# Substitutions in an antibody Fv modelled against an ABC-type dipeptide transporter

The binder covered a largely helical surface of its target, an ABC-type dipeptide transporter from Gammaproteobacteria, where charged residues and glutamines lay among small hydrophobic patches and exposed loop backbone. Every structure and binding outcome described here was computed rather than measured.

Target sequence: MQTIQTQLEEALTLHQRLSRRARAEAVKDAIAAVGLDLPVLSRYPGELSGGMGQRVMIALALLNNPKVLIADEPTSALDARLRNQILELLVEQCAQRQMAMLLISHDLPLVAAHCDRVLVMYQGRQVDEMPARALPSATHPYTRTLWTCRPNAHTYGQMLPTLDRTLDFTETAHGDR

Starting Fv: VH: DVQLQESGPGLVKPSQSLSLTCTVTGYSITDAYKWNWIRQFPGNKLEWMGYIFGEGIIYYNPSLKSRISITRDTSKNQFFLQLNSVTTEDTATYYCAILNYRFDYWGQGTLVTVSA VL: DIVLTQSPTIMSVSPGEKVTLTCSASSSINSGIFYWYQQKPGSSPKVWIYSASNLASGVPARFSGSGSGTSYSLTISSMEAEDAASYFCLQRNFKSYTFGGGTKLELK

Binder residues carry the prefix H: (heavy chain) or L: (light chain), target residues carry none, and numbering is sequential along each chain. Each candidate was built from, and compared with, the best design so far, termed the parent sequence.

In the starting model, the heavy-chain loops covered Ala32 to Asp37 and the helix bearing Gln85 and Glu92, with a salt bridge from H:Asp31 to Arg81. The light chain gathered around Gln96, while L:Lys95 paired with Asp29.

## L:Arg92Gln

The binder was altered by L:Arg92Gln, and its predicted grip stayed about the same. The backbone hydrogen bond between this CDR-L3 residue and Gln96 gave way to another hydrogen bond with Gln96. Elsewhere, new bonds to Glu88, Gln96 and Gln98 may have offset lost contacts with Gln85, Gln98 and His114. The substitution was not kept.

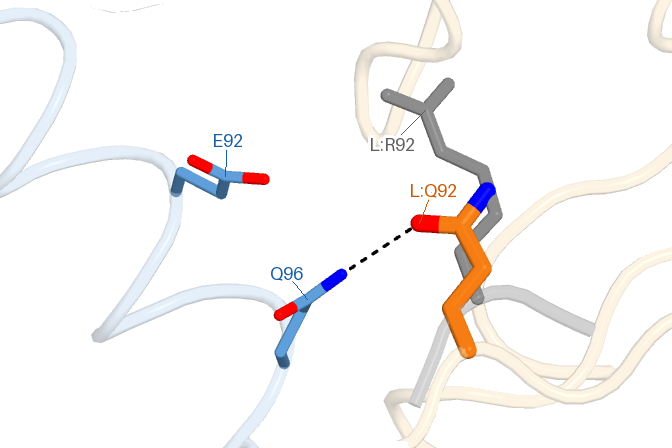
L:Arg92Gln beside Glu92 and Gln96, with the old side chain gray, the new one orange and target residues blue. Throughout, dashed lines are the polar contacts of just the one model drawn; the text follows the consensus of the predictions, so the two can differ.

## H:Ser28Leu, H:Lys34Arg, H:Ile57Val and H:Tyr59Arg

Modelling these four substitutions indicated essentially unaltered binding, and none was retained. H:Leu28 reached Arg81, H:Arg34 preserved the Glu92 salt bridge, and H:Arg59, like the tyrosine, only grazed Ala32. The shorter H:Val57 gave up Asp37, and L:Phe94 lost Ala33.

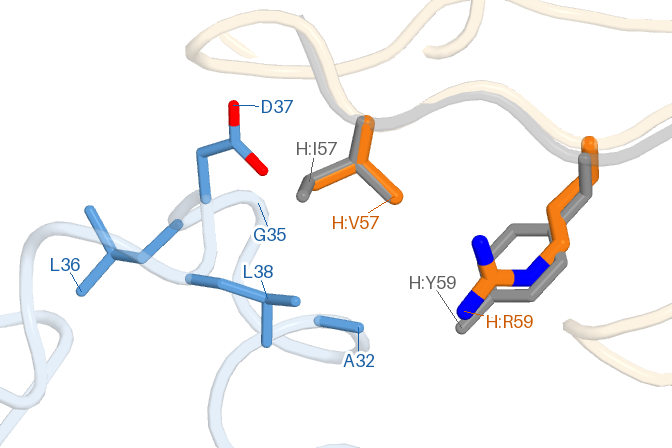
H:Ile57Val and H:Tyr59Arg with Ala32 and Gly35 to Leu38.

## L:Asn30Trp

After L:Asn30Trp, the binder showed a loss in predicted affinity, so the parent sequence stood. This CDR-L1 residue still lay against Gln98, but its hydrogen bond moved from the backbone of Gln96 to that of Ala95. H:Arg102 lost its bond to His114 and L:Phe94 left Ala33, suggesting that the bulky indole disturbed the wider fit.

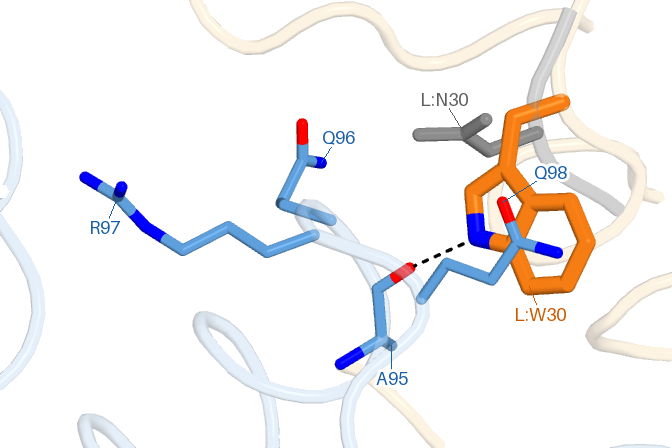
L:Asn30Trp with Ala95 to Gln98.

## H:Ser28Trp, H:Ile57Arg, H:Arg102Ser and L:Arg92His

These substitutions greatly loosened the predicted grip and were discarded. No reliable bound arrangement emerged. In the parent sequence, H:Ile57 had covered the Ala32 to Asp37 patch, and H:Arg102 had bonded to the backbone of Ala113 and His114. Charging the former or shortening the latter could have been costly, but neither was tested alone.

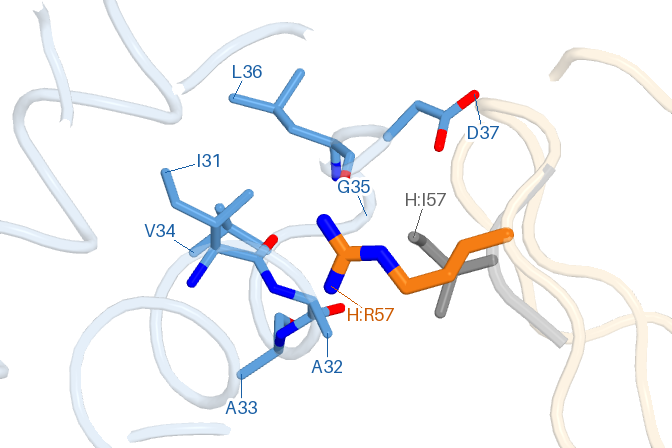
H:Ile57Arg superposed on the parent's pose, with Ile31 to Asp37.

## L:Asn54Gln

For L:Asn54Gln, the model returned much the same binding, and asparagine stayed. Neither amide made a lasting target contact from this CDR-L2 position, which probably made the extra methylene immaterial.

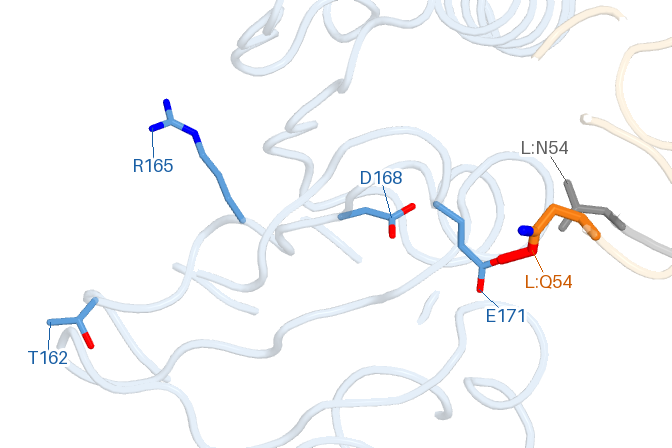
L:Asn54Gln with Thr162, Arg165, Asp168 and Glu171.

## L:Ile33His

With L:Ile33His, predicted affinity fell far below that of the parent sequence, and the candidate was dropped. The CDR-L1 isoleucine had rested against Gln96, whereas the histidine variant could not be placed reliably. A flat, polar ring presumably could not reproduce the fit of a branched aliphatic side chain.

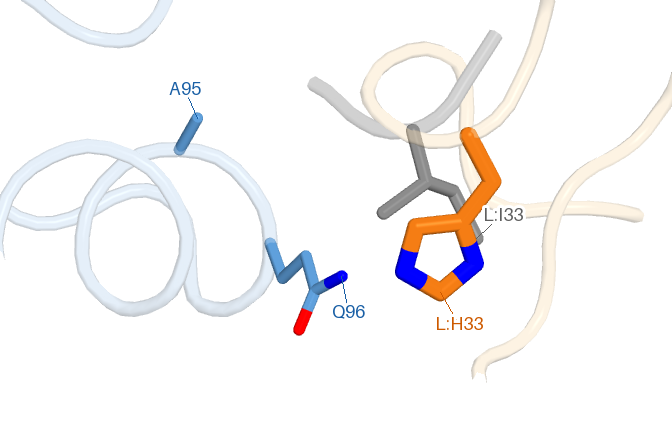
L:Ile33His with Ala95 and Gln96.

## H:Lys34His, H:Phe53Val, L:Gly32Tyr and L:Phe94Arg

The binder received these four substitutions, and its modelled grip weakened sharply, so none was kept. Its position on the target became uncertain. Mostly neutral histidine would poorly replace lysine opposite Glu92, and the aromatic contacts with Ala33 to Gly35 were removed. Tyrosine might also have crowded Ala95, but these effects could not be separated.

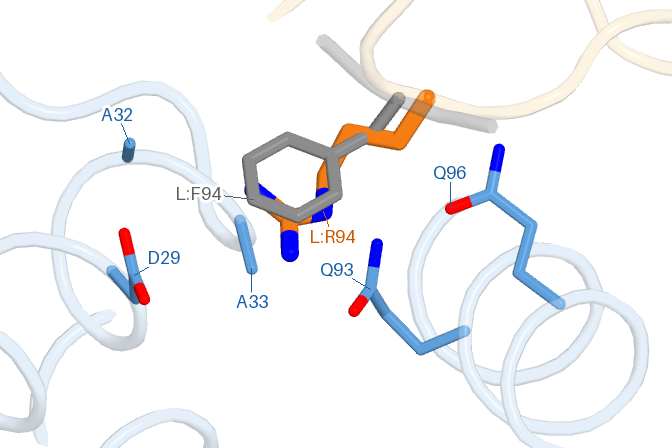
L:Phe94Arg with Asp29, Ala32, Ala33, Gln93 and Gln96.

## H:Phe53Met

The prediction for H:Phe53Met was impaired binding, and phenylalanine was retained. Its ring, in CDR-H2, had covered Val34 and Gly35, whereas methionine reached only Gly35. A broad, rigid face probably suited the exposed backbone around this glycine better than a flexible chain did.

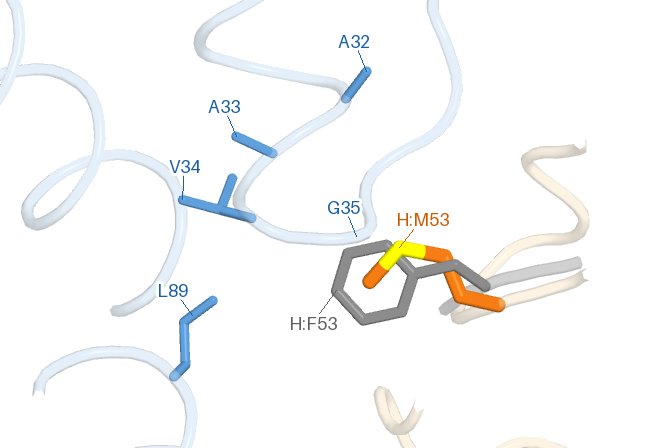
H:Phe53Met with Ala32 to Gly35 and Leu89.

## H:Ser28Tyr, H:Glu55Leu, H:Ile57Val and L:Tyr97His

After these substitutions, computed affinity was roughly level with the parent sequence, which remained in place. H:Leu55 traded the Arg55 salt bridge for a nonpolar contact with Met52, keeping Leu36 and the main-chain bond to Gly35. H:Tyr28 met Arg81, H:Val57 released Asp37, and L:His97 lost a marginal contact with Glu92. Gains and losses may have cancelled.

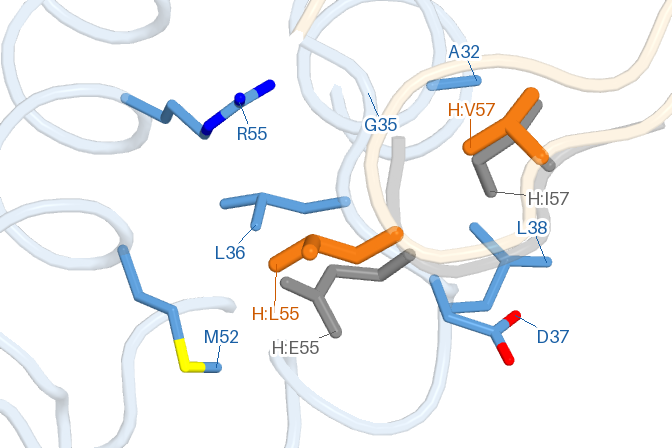
H:Ile57Val and H:Glu55Leu with Ala32, Gly35 to Leu38, Met52 and Arg55.

## H:Phe53Gly, H:Ile57Glu, L:Asn54Asp and L:Phe94Leu

This set left the predicted grip far looser and was rejected. The complex was too uncertain to assign contacts. Removing the H:Phe53 ring, shrinking L:Phe94 and placing a carboxylate near Asp37 plausibly undermined coverage of the Ala32 to Asp37 patch.

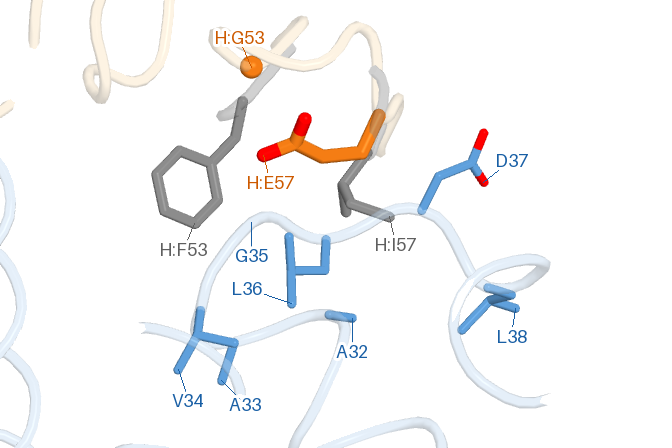
H:Ile57Glu and H:Phe53Gly superposed on the parent's pose, with Ala32 to Leu38.

## H:Lys34Tyr, H:Glu55Leu, L:Asn30His and L:Asn54Glu

Modelling this combination gave severely impaired binding, and it was set aside. No dependable structure resulted. H:Glu55Leu had been tolerated in another combination, so losing the charge opposite Glu92 or the asparagine bond to Gln96 seemed a likelier cause, although neither was isolated.

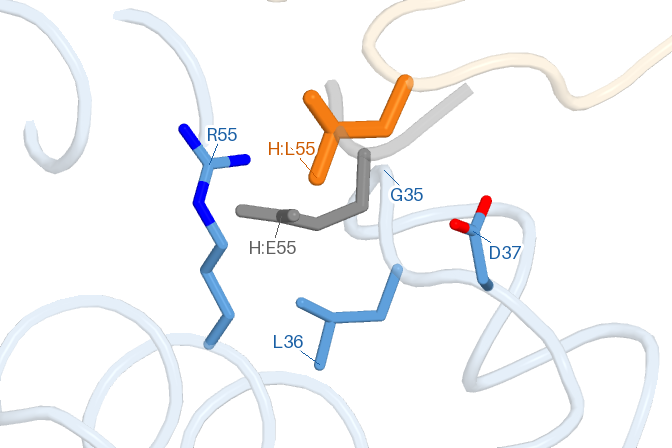
H:Glu55Leu with Gly35 to Asp37 and Arg55.

## L:Asn54Arg

After L:Asn54Arg, the binder showed approximate parity in predicted affinity with the parent sequence, which was kept. Arginine formed a salt bridge with Asp116 where asparagine had lacked a partner. The cost of desolvating and ordering a long side chain may have consumed the benefit.

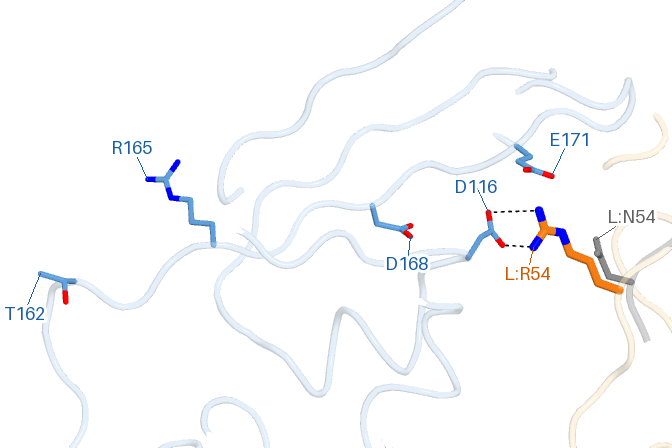
L:Asn54Arg with Asp116, Thr162, Arg165, Asp168 and Glu171.

## H:Tyr33Lys, H:Glu55Arg, H:Tyr101Lys and L:Asn93Tyr

Altered at these four positions, the binder had a far weaker predicted grip and was not pursued. It adopted a different pose, with H:Arg55 against Leu38 and L:Tyr93 against Arg97 and Gln98. Neither lysine found a stable partner, whereas H:Tyr33 had contacted Gln85 and H:Tyr101 had covered Val91, Glu92 and Ala95. Loss of this aromatic packing, or repulsion from the target's Arg55, could have driven the shift.

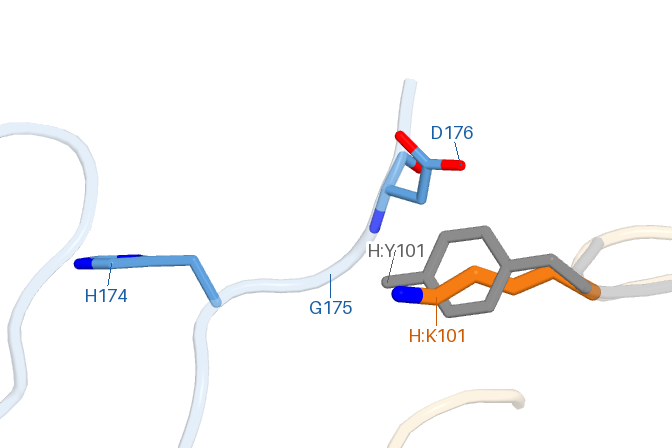
H:Tyr101Lys with His174 to Asp176, the parent superposed on the candidate's pose.

## H:Glu55Gly

Computed binding for H:Glu55Gly was about unchanged, and glutamate stayed. Glycine lost the Arg55 salt bridge, and both it and H:Ile57 lost Leu36, but the main-chain hydrogen bond to Gly35 persisted. This CDR-H2 position therefore appeared to depend little on its side chain.

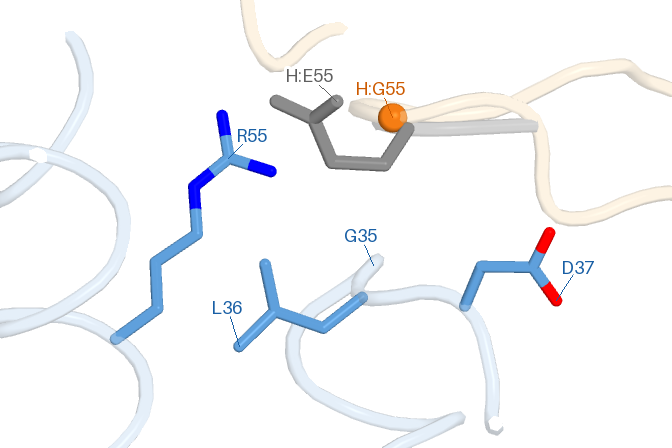
H:Glu55Gly with Gly35 to Asp37 and Arg55.

## H:Ser28Trp

With H:Ser28Trp, expected affinity roughly matched the parent sequence, and the substitution was not adopted. Neither residue engaged the target persistently, consistent with a peripheral CDR-H1 site that had room for bulk.

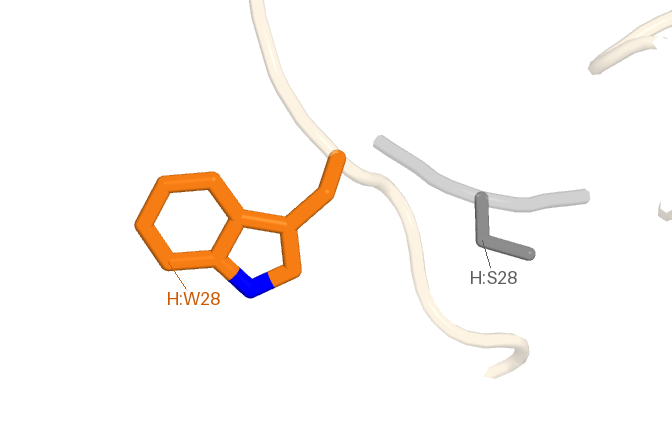
H:Ser28Trp, the parent superposed on the candidate's pose, with no target residue near enough to draw.

## L:Asn54Glu

The binder was altered by L:Asn54Glu, which tightened its predicted grip, and this candidate became the parent sequence. The contacts did not explain the gain: glutamate, like asparagine, had no stable partner, and H:Arg102 ceased to lie against His114. Longer-range attraction to Arg165 was conceivable, although the acidic Asp168 was also in the vicinity.

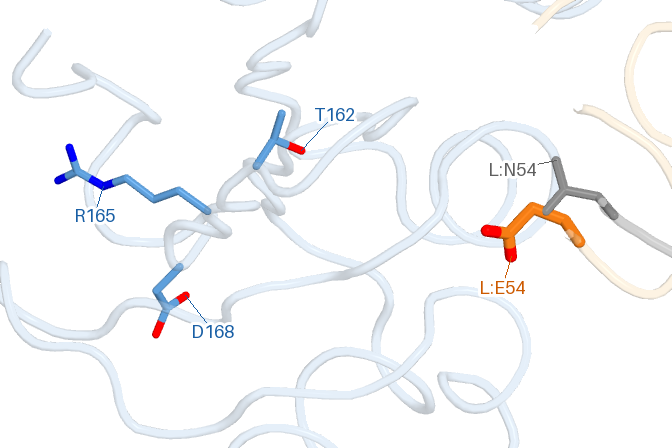
L:Asn54Glu with Thr162, Arg165 and Asp168.

## H:Ala32Leu, H:Tyr33Lys, H:Lys34Arg and H:Ile57Val

Modelling these substitutions indicated improved binding over the new parent sequence, and all were carried forward. H:Leu32 kept the backbone hydrogen bond with Gln85 and nestled against Arg55, Gln85 and Leu89. H:Lys33 exchanged tyrosine's contacts with Gln85 and Glu88 for a Glu88 salt bridge. H:Arg34 maintained the pairing with Glu92, and H:Val57 still covered Ala32, Gly35 and Leu36.

Elsewhere, H:Glu55 regained its bridge to Arg55, H:Tyr59 met Ala32 and L:Phe94 met Asp29, while L:Arg92 and L:Phe94 lost backbone hydrogen bonds with Gln96. Fuller packing and better charge matching in CDR-H1 offered a plausible explanation, but no single substitution could be credited.

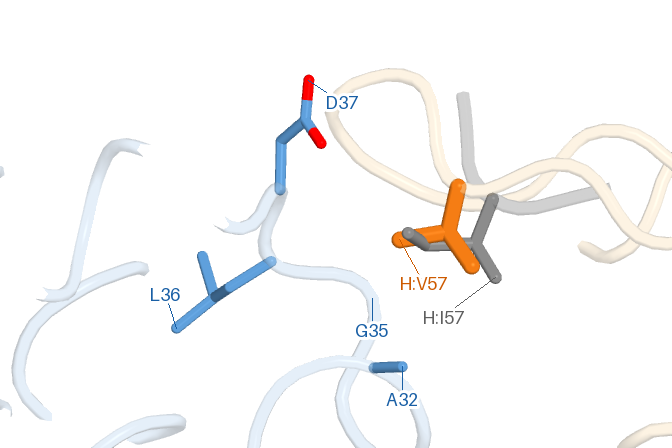
H:Ile57Val with Ala32 and Gly35 to Asp37.

## The final design and the target's preferences

The best predicted design combined H:Ala32Leu, H:Tyr33Lys, H:Lys34Arg, H:Ile57Val and L:Asn54Glu, and its interface was modelled with confidence.

Final Fv: VH: DVQLQESGPGLVKPSQSLSLTCTVTGYSITDLKRWNWIRQFPGNKLEWMGYIFGEGVIYYNPSLKSRISITRDTSKNQFFLQLNSVTTEDTATYYCAILNYRFDYWGQGTLVTVSA VL: DIVLTQSPTIMSVSPGEKVTLTCSASSSINSGIFYWYQQKPGSSPKVWIYSASELASGVPARFSGSGSGTSYSLTISSMEAEDAASYFCLQRNFKSYTFGGGTKLELK

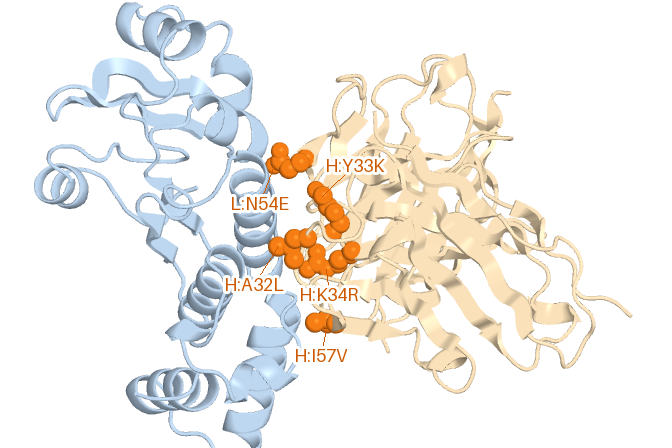
The whole final complex, with the target pale blue, the binder pale orange and side chains that differ from the start as orange spheres.

The predictions favored a CDR-H1 that complemented the helix from Arg81 to Glu92: an acid at H:31, leucine at H:32, and bases at H:33 and H:34 facing Glu88 and Glu92, although these were supported only as a group. They also favored an aromatic ring at H:53, a branched aliphatic residue at H:57, and L:Asn30 and L:Ile33 beside Gln96. H:Tyr101, H:Arg102, L:Phe94 and L:Lys95 supplied further aromatic and charged contacts but were never varied alone. Glutamate was preferred at L:54 despite making no stable contact, while H:28 and H:55 tolerated varied side chains.

The models disfavored tryptophan at L:30, histidine at L:33 and methionine at H:53, along with combinations that removed the positive charge at H:34, put a charge at H:57 or stripped several aromatic contacts. An added contact at the rim, even a salt bridge, did not by itself raise predicted affinity.